User: A tryptophan sits among phenylalanines and leucines on the surface of this target, a PIN domain nuclease from a Spirochaetota bacterium. I have a 63-residue minibinder for that site.

The target is MNGILVDTSIWISFFKGDNCAKPLQSMIESNLICTNELILAEMIPSLEYQNEDHLINLLHHVELQKISIDWNGIIDMQVKNLRNGINRVGLPDLIIAQNAIHYESLLFTLDKHFRLMSKYFRLKLYQQ

The starting binder is HPLSEEEREREGKIQFIILMAKVIPDKPAREMLGILEDAYAENPDHEELREAIARMRERIAAQ

Backbone model:
Amino acid sequence: MNGILVDTSIWISFFKGDNCAKPLQSMIESNLICTNELILAEMIPSLEYQNEDHLINLLHHVELQKISIDWNGIIDMQVKNLRNGINRVGLPDLIIAQNAIHYESLLFTLDKHFRLMSKYFRLKLYQQ
Amino acid sequence: HPLSEEEREREGKIQFIILMAKVIPDKPAREMLGILEDAYAENPDHEELREAIARMRERIAAQ
Repeated sequence: MNGILVDTSIWISFFKGDNCAKPLQSMIESNLICTNELILAEMIPSLEYQNEDHLINLLHHVELQKISIDWNGIIDMQVKNLRNGINRVGLPDLIIAQNAIHYESLLFTLDKHFRLMSKYFRLKLYQQ
Repeated sequence: HPLSEEEREREGKIQFIILMAKVIPDKPAREMLGILEDAYAENPDHEELREAIARMRERIAAQ
């Protein structure tokens, strides 16, 4: 099994107290969540600037799904996106999607691009 | 009365600390206690943090 990969959009929403990220509380309590290097790289610079050393420490205790990029797979994914009318998906999101597919994780995100992609790839999303 | 946006963000960060304290392995428990105590020092009226500290101290004492 194959935890729940929590992307940056959910972390930001959770720290702001938004209801859409409320399920994250039970996921953490059940030790279901995971992260990867890209999500940490998106999160840590702002936390470092804010002197949130304790939060950074704790994020490093979240289970890591190590990124290993298949660049040809990234190219093929973006071509398939374009052919299906899914535009403007950035490389970070493609890498996150590939990471989630590889580990067979459930991706928890607010980003609509992943919802669109889930129709064409074996990308599983947490549904509220 | 409702929390301000800044207060909500502070509470969200506190909740993450408390949640992680529940699932962190025993080996780093003293480090986690320090994190809880620092958060409580900045939020001294926060009952849930006080309770988390008490639970962590009991956990460490039982080791």

How do they meet?

Model: The binder's first helix lies across that tryptophan, the target's Trp11, and nearby Phe15, Ile28, Leu55 and Leu58. Its second helix runs past the target's His54 and Asn57. Every structure and every effect on binding described here is a computational prediction, not a measurement.

User: With the start as the working design, what does K13L do in the first helix?

Model: The modelled interaction gets much weaker. Lys13 forms a salt bridge with the target's Glu52, hydrogen-bonds to Gln50, and lays its carbon chain against Phe15 and Leu55. Leucine keeps only Leu55, suggesting that this spot needs both reach and a charged tip.

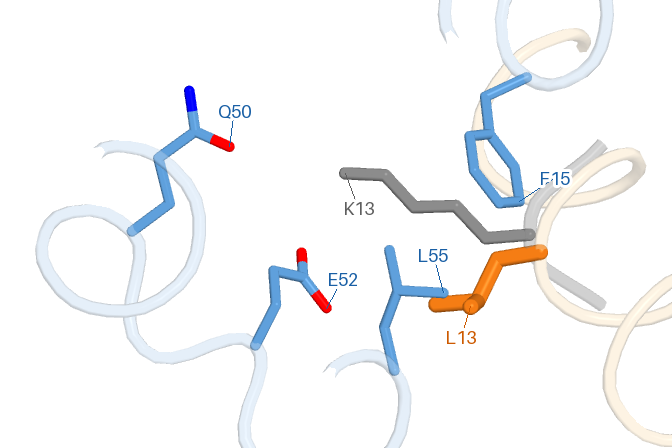
K13L is shown with the target's Phe15, Gln50, Glu52 and Leu55, with the old side chain gray, the new one orange and target residues blue. In every panel, a dashed line is a polar contact in that particular model; the text follows the consensus of the predictions, so the two can differ.

User: What about I35T, in the second helix?

Model: This mutant has a weaker modelled interaction. Ile35 touches the target's His54 and Leu58. Threonine adds a hydrogen bond to His54 but loses Leu58, and the polar gain apparently doesn't cover the hydrophobic loss.

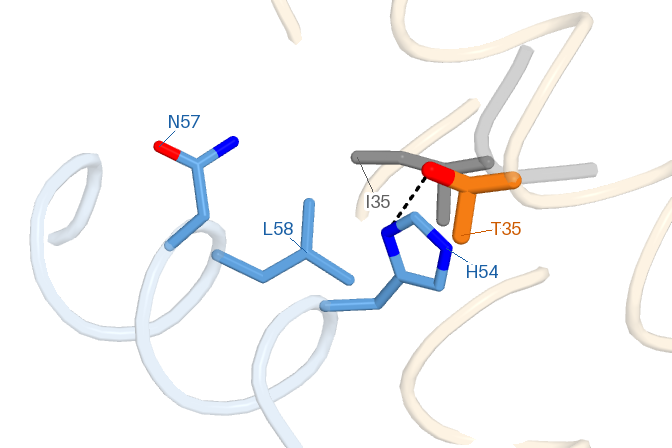
I35T is shown with the target's His54, Asn57 and Leu58.

User: And E31F, a turn earlier?

Model: It weakens the modelled interaction. Glu31 hydrogen-bonds to the target's Asn57, whereas phenylalanine rests against Asn57 and His61. The binder's Glu9 also loses touch with the target's Phe15. A bulky ring may sit poorly on this polar rim.

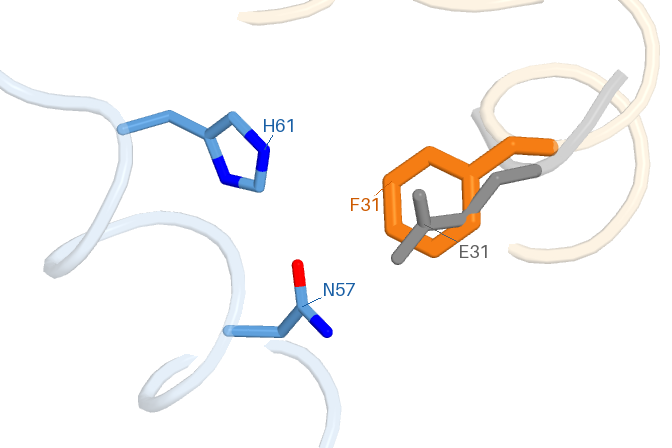
E31F appears beside the target's Asn57 and His61.

User: How does I35V fare?

Model: The modelled interaction comes out weaker. Valine is hydrophobic like isoleucine but a carbon shorter, and it keeps the target's His54 while missing Leu58. Threonine misses Leu58 too, so reach probably matters here.

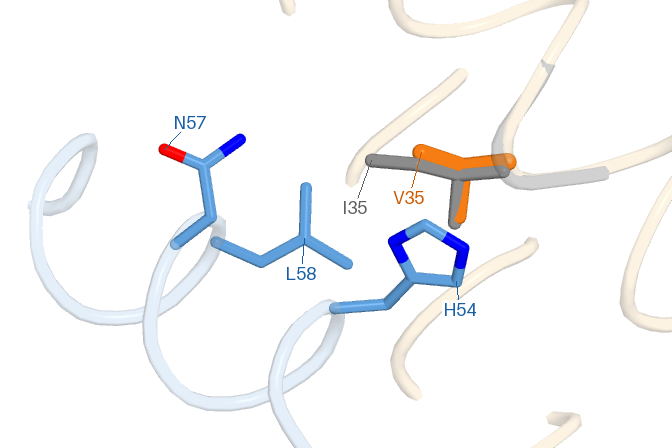
I35V appears beside the target's His54, Asn57 and Leu58.

User: What happens with L19N, in the first helix?

Model: The modelled interaction weakens sharply. Asparagine touches the same target residues as leucine, Gln25, Ile28 and Glu29, so the contacts alone don't explain it. Plausibly, a polar amide is costly to bury against Ile28, and asparagine also supports a helix less well.

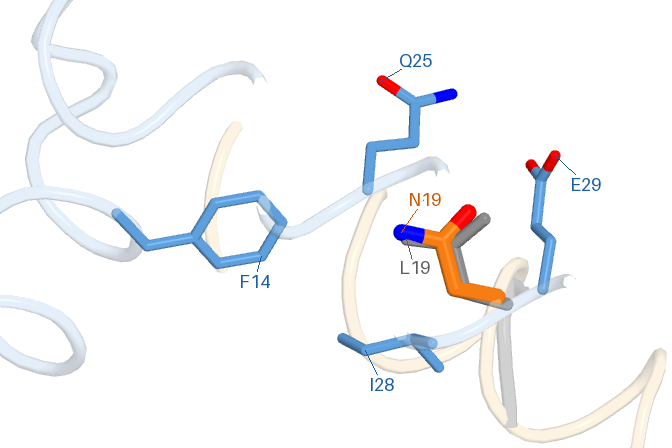
L19N is drawn with the target's Phe14, Gln25, Ile28 and Glu29.

User: What does E31G do?

Model: The modelled interaction gets stronger, so this mutant becomes the working design. The hydrogen bond to the target's Asn57 disappears, and glycine makes no lasting contact in its place. No new contact accounts for the gain, but taken with E31F, it suggests that this rim prefers little bulk.

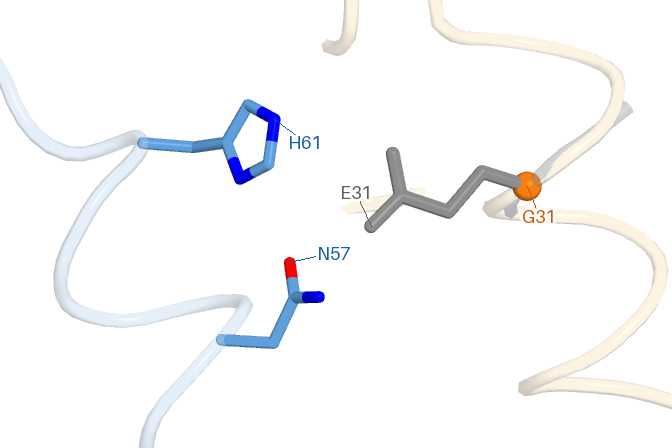
E31G is drawn with the target's Asn57 and His61.

User: And R57K, in the binder's third helix?

Model: The modelled interaction is essentially unchanged. Both side chains are positive, and neither holds a contact with the target. The binder's Leu19 picks up the target's Phe14, to no evident benefit, and Arg57 stays in the working design.

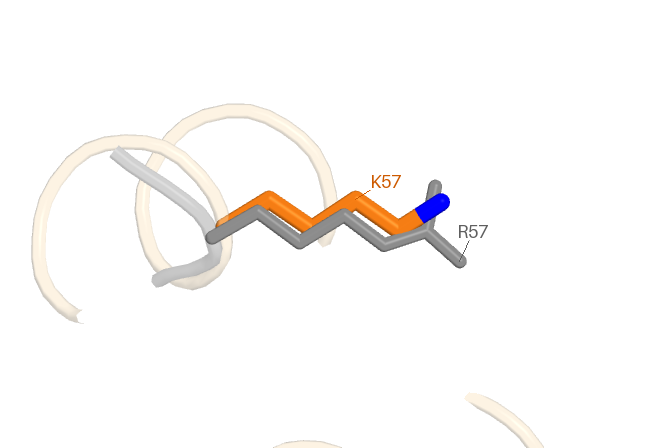
R57K is shown with no target residue near enough to draw.

User: What about V23L, late in the first helix?

Model: A much weaker modelled interaction results. Val23 sits against the target's Glu29, while leucine leaves it for Ile28 and Asn31. Leucine branches farther from the backbone, which may put its bulk where it fits poorly.

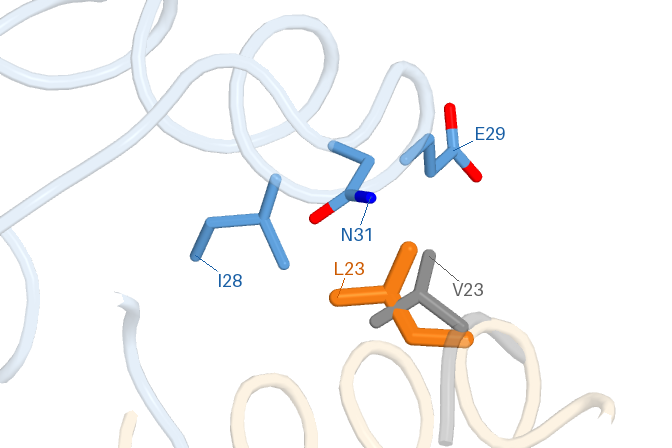
V23L is shown with the target's Ile28, Glu29 and Asn31.

User: And F16I, midway along that helix?

Model: That makes the modelled interaction far weaker. Phe16 nestles among the target's Trp11, Phe15, Ile28, Leu55, Leu58 and Leu59. Isoleucine gains Phe14 but gives up Ile28, Leu58 and Leu59, and the binder's Ile17 loses the target's Leu55. The pocket seems to need something as broad as the ring.

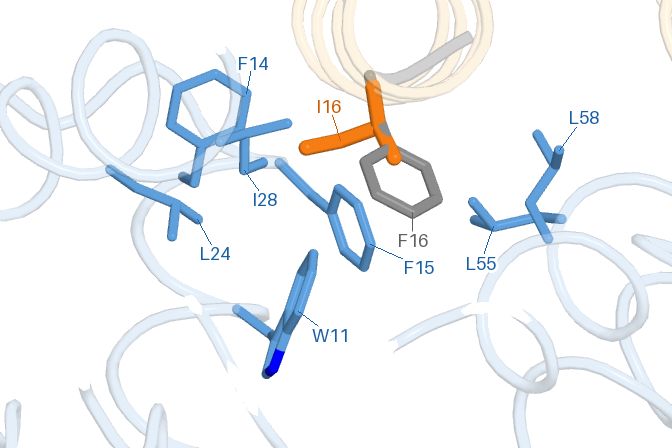
F16I appears among the target's Trp11, Phe14, Phe15, Leu24, Ile28, Leu55 and Leu58.

User: What does G12A do, a turn before it?

Model: It strengthens the modelled interaction and joins E31G in the working design. Gly12 only grazes the target's Phe14 and Phe15, whereas alanine's methyl settles against Phe15. The binder's Glu9, Phe16 and Val23 also gain the target's Lys16, Phe14 and Asn31, respectively. Alanine likely fills a small gap and steadies the helix.

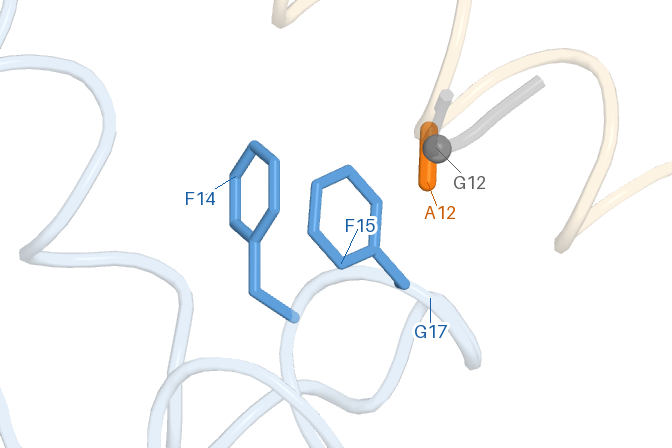
G12A appears beside the target's Phe14, Phe15 and Gly17.

User: How about Q63M, at the binder's C-terminus?

Model: The modelled interaction is stronger, and the substitution is carried forward. Neither glutamine nor methionine keeps a contact with the target from this tail, so the contacts offer no explanation.

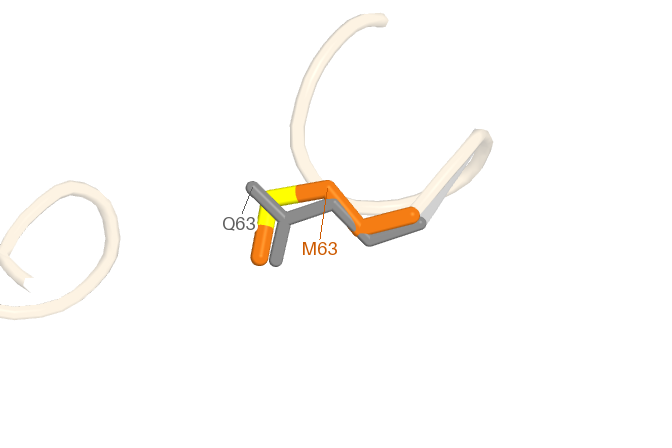
Q63M is shown with no target residue in drawing range.

User: What happens with K22L, in the first helix?

Model: The modelled interaction becomes much weaker. Lys22 forms a salt bridge with the target's Glu29, and leucine makes no stable contact at all. The binder's Pro28 also loses the target's His61. Its Ile17 and Met20 gain the target's Leu55 and Val62, but that apparently cannot replace the charge pair.

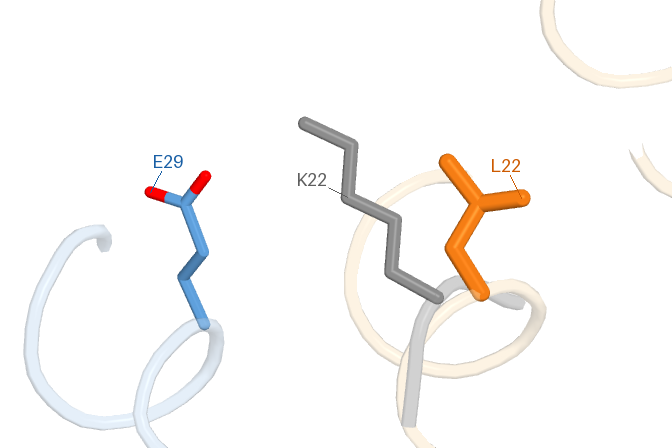
K22L is drawn with the target's Glu29.

User: And M20R, in the same helix?

Model: The modelled interaction is far weaker, and the mutant has no reliable predicted placement on the target. Met20 lies against the target's Leu58 and His61. Arginine's contacts are unknown, but pushing a charge into this largely hydrophobic patch is a plausible cause.

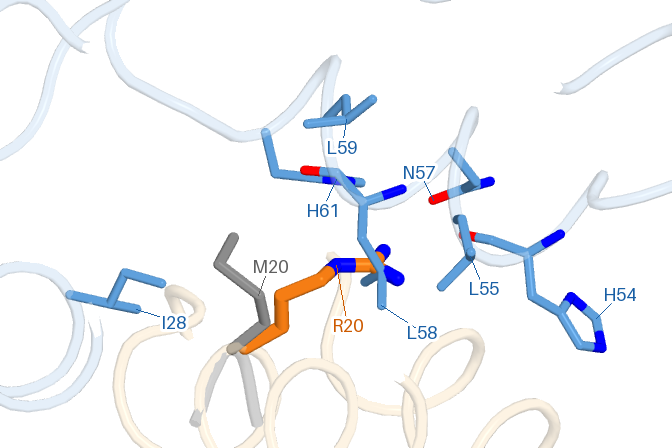
M20R, overlaid on the earlier design's pose, is shown with the target's Ile28, His54, Leu55, Asn57, Leu58, Leu59 and His61.

User: What about M32L, in the second helix?

Model: This one weakens the modelled interaction greatly. Met32 reaches the target's Leu58, which leucine only brushes, although the binder's Ile17 gains the target's Leu55. Methionine's longer, unbranched chain probably spans a gap that leucine cannot.

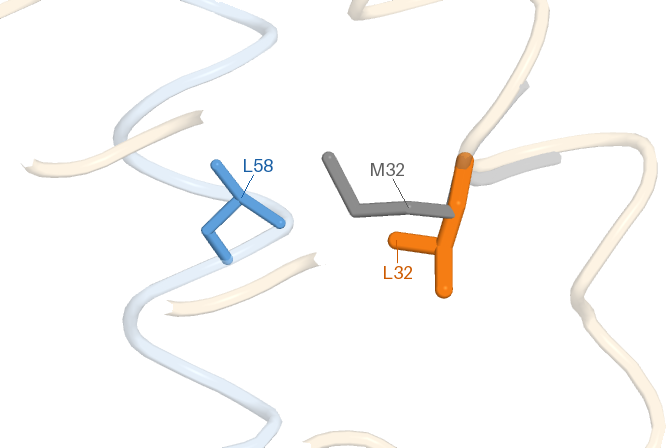
M32L is drawn with the target's Leu58.

User: How does I35M fare?

Model: The modelled interaction gets weaker. Methionine keeps the target's His54 and Leu58 and adds Asn57, but the binder's Phe16 loses the target's Leu55. So reaching Leu58 is not enough. With threonine and valine also predicted weaker, isoleucine's combination of length and compact shape seems to matter.

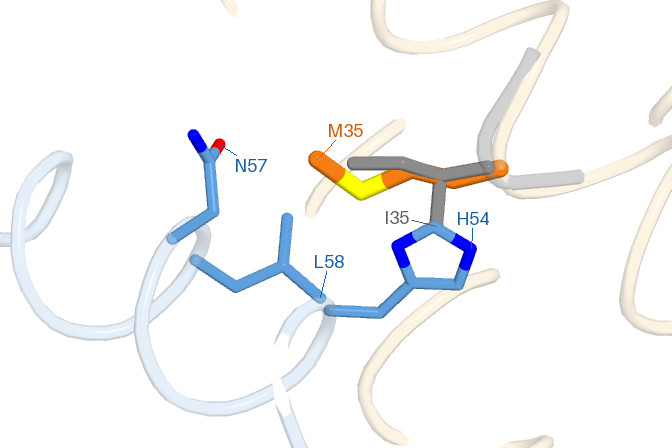
I35M is shown with the target's His54, Asn57 and Leu58.

User: And V23I?

Model: The modelled interaction holds about level, so Val23 stays. Isoleucine touches the target's Glu29 and Asn31. Like valine, and unlike leucine, it branches next to the backbone and keeps Glu29, which may be why it is tolerated.

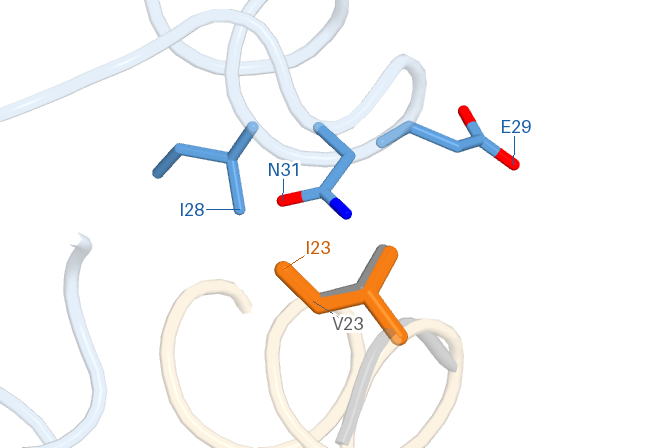
V23I is shown with the target's Ile28, Glu29 and Asn31.

User: Which design is best overall?

Model: The one carrying G12A/E31G/Q63M. Its modelled interaction is much stronger than that of the start, and its interface is predicted with confidence.

Its sequence is HPLSEEEREREAKIQFIILMAKVIPDKPARGMLGILEDAYAENPDHEELREAIARMRERIAAM

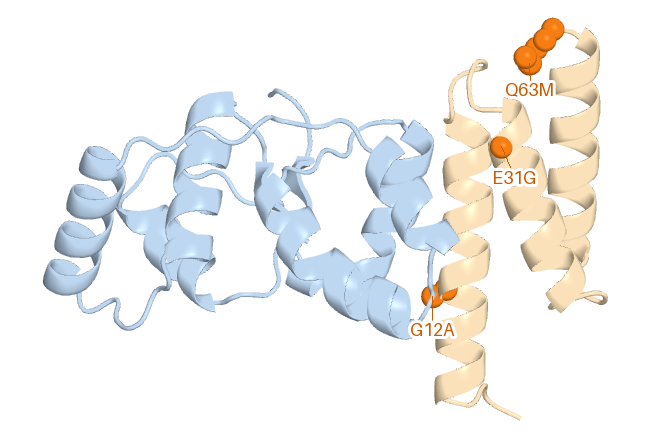
The whole final complex is shown with the target pale blue, the binder pale orange and the side chains that differ from the start as orange spheres.

User: So what does this target want from a binder?

Model: The predictions favor a closely fitted hydrophobic center with positive charges at its edges. The binder's Phe16 supplies a broad ring for the pocket around the target's Trp11 and Phe15. Its Met20, Met32 and Ile35 surround the target's Leu58, calling for long nonpolar chains at the first two positions and isoleucine's shape at the third. The binder's Leu19 covers the target's Ile28, and its Ala12 adds a methyl against the target's Phe15.

At the edges, the binder's Lys13 and Lys22 pair with the target's Glu52 and Glu29. Binder position 23 suits valine or isoleucine, and glycine does best of the residues tried at position 31. Met63 is favored too, though for no visible reason.

The predictions argue against replacing either lysine with leucine, putting polar or charged groups in the center, shortening the side chains that reach the target's Leu58, or placing leucine at binder position 23 or a bulky ring at 31. An added contact or hydrogen bond does not by itself make the modelled interaction stronger.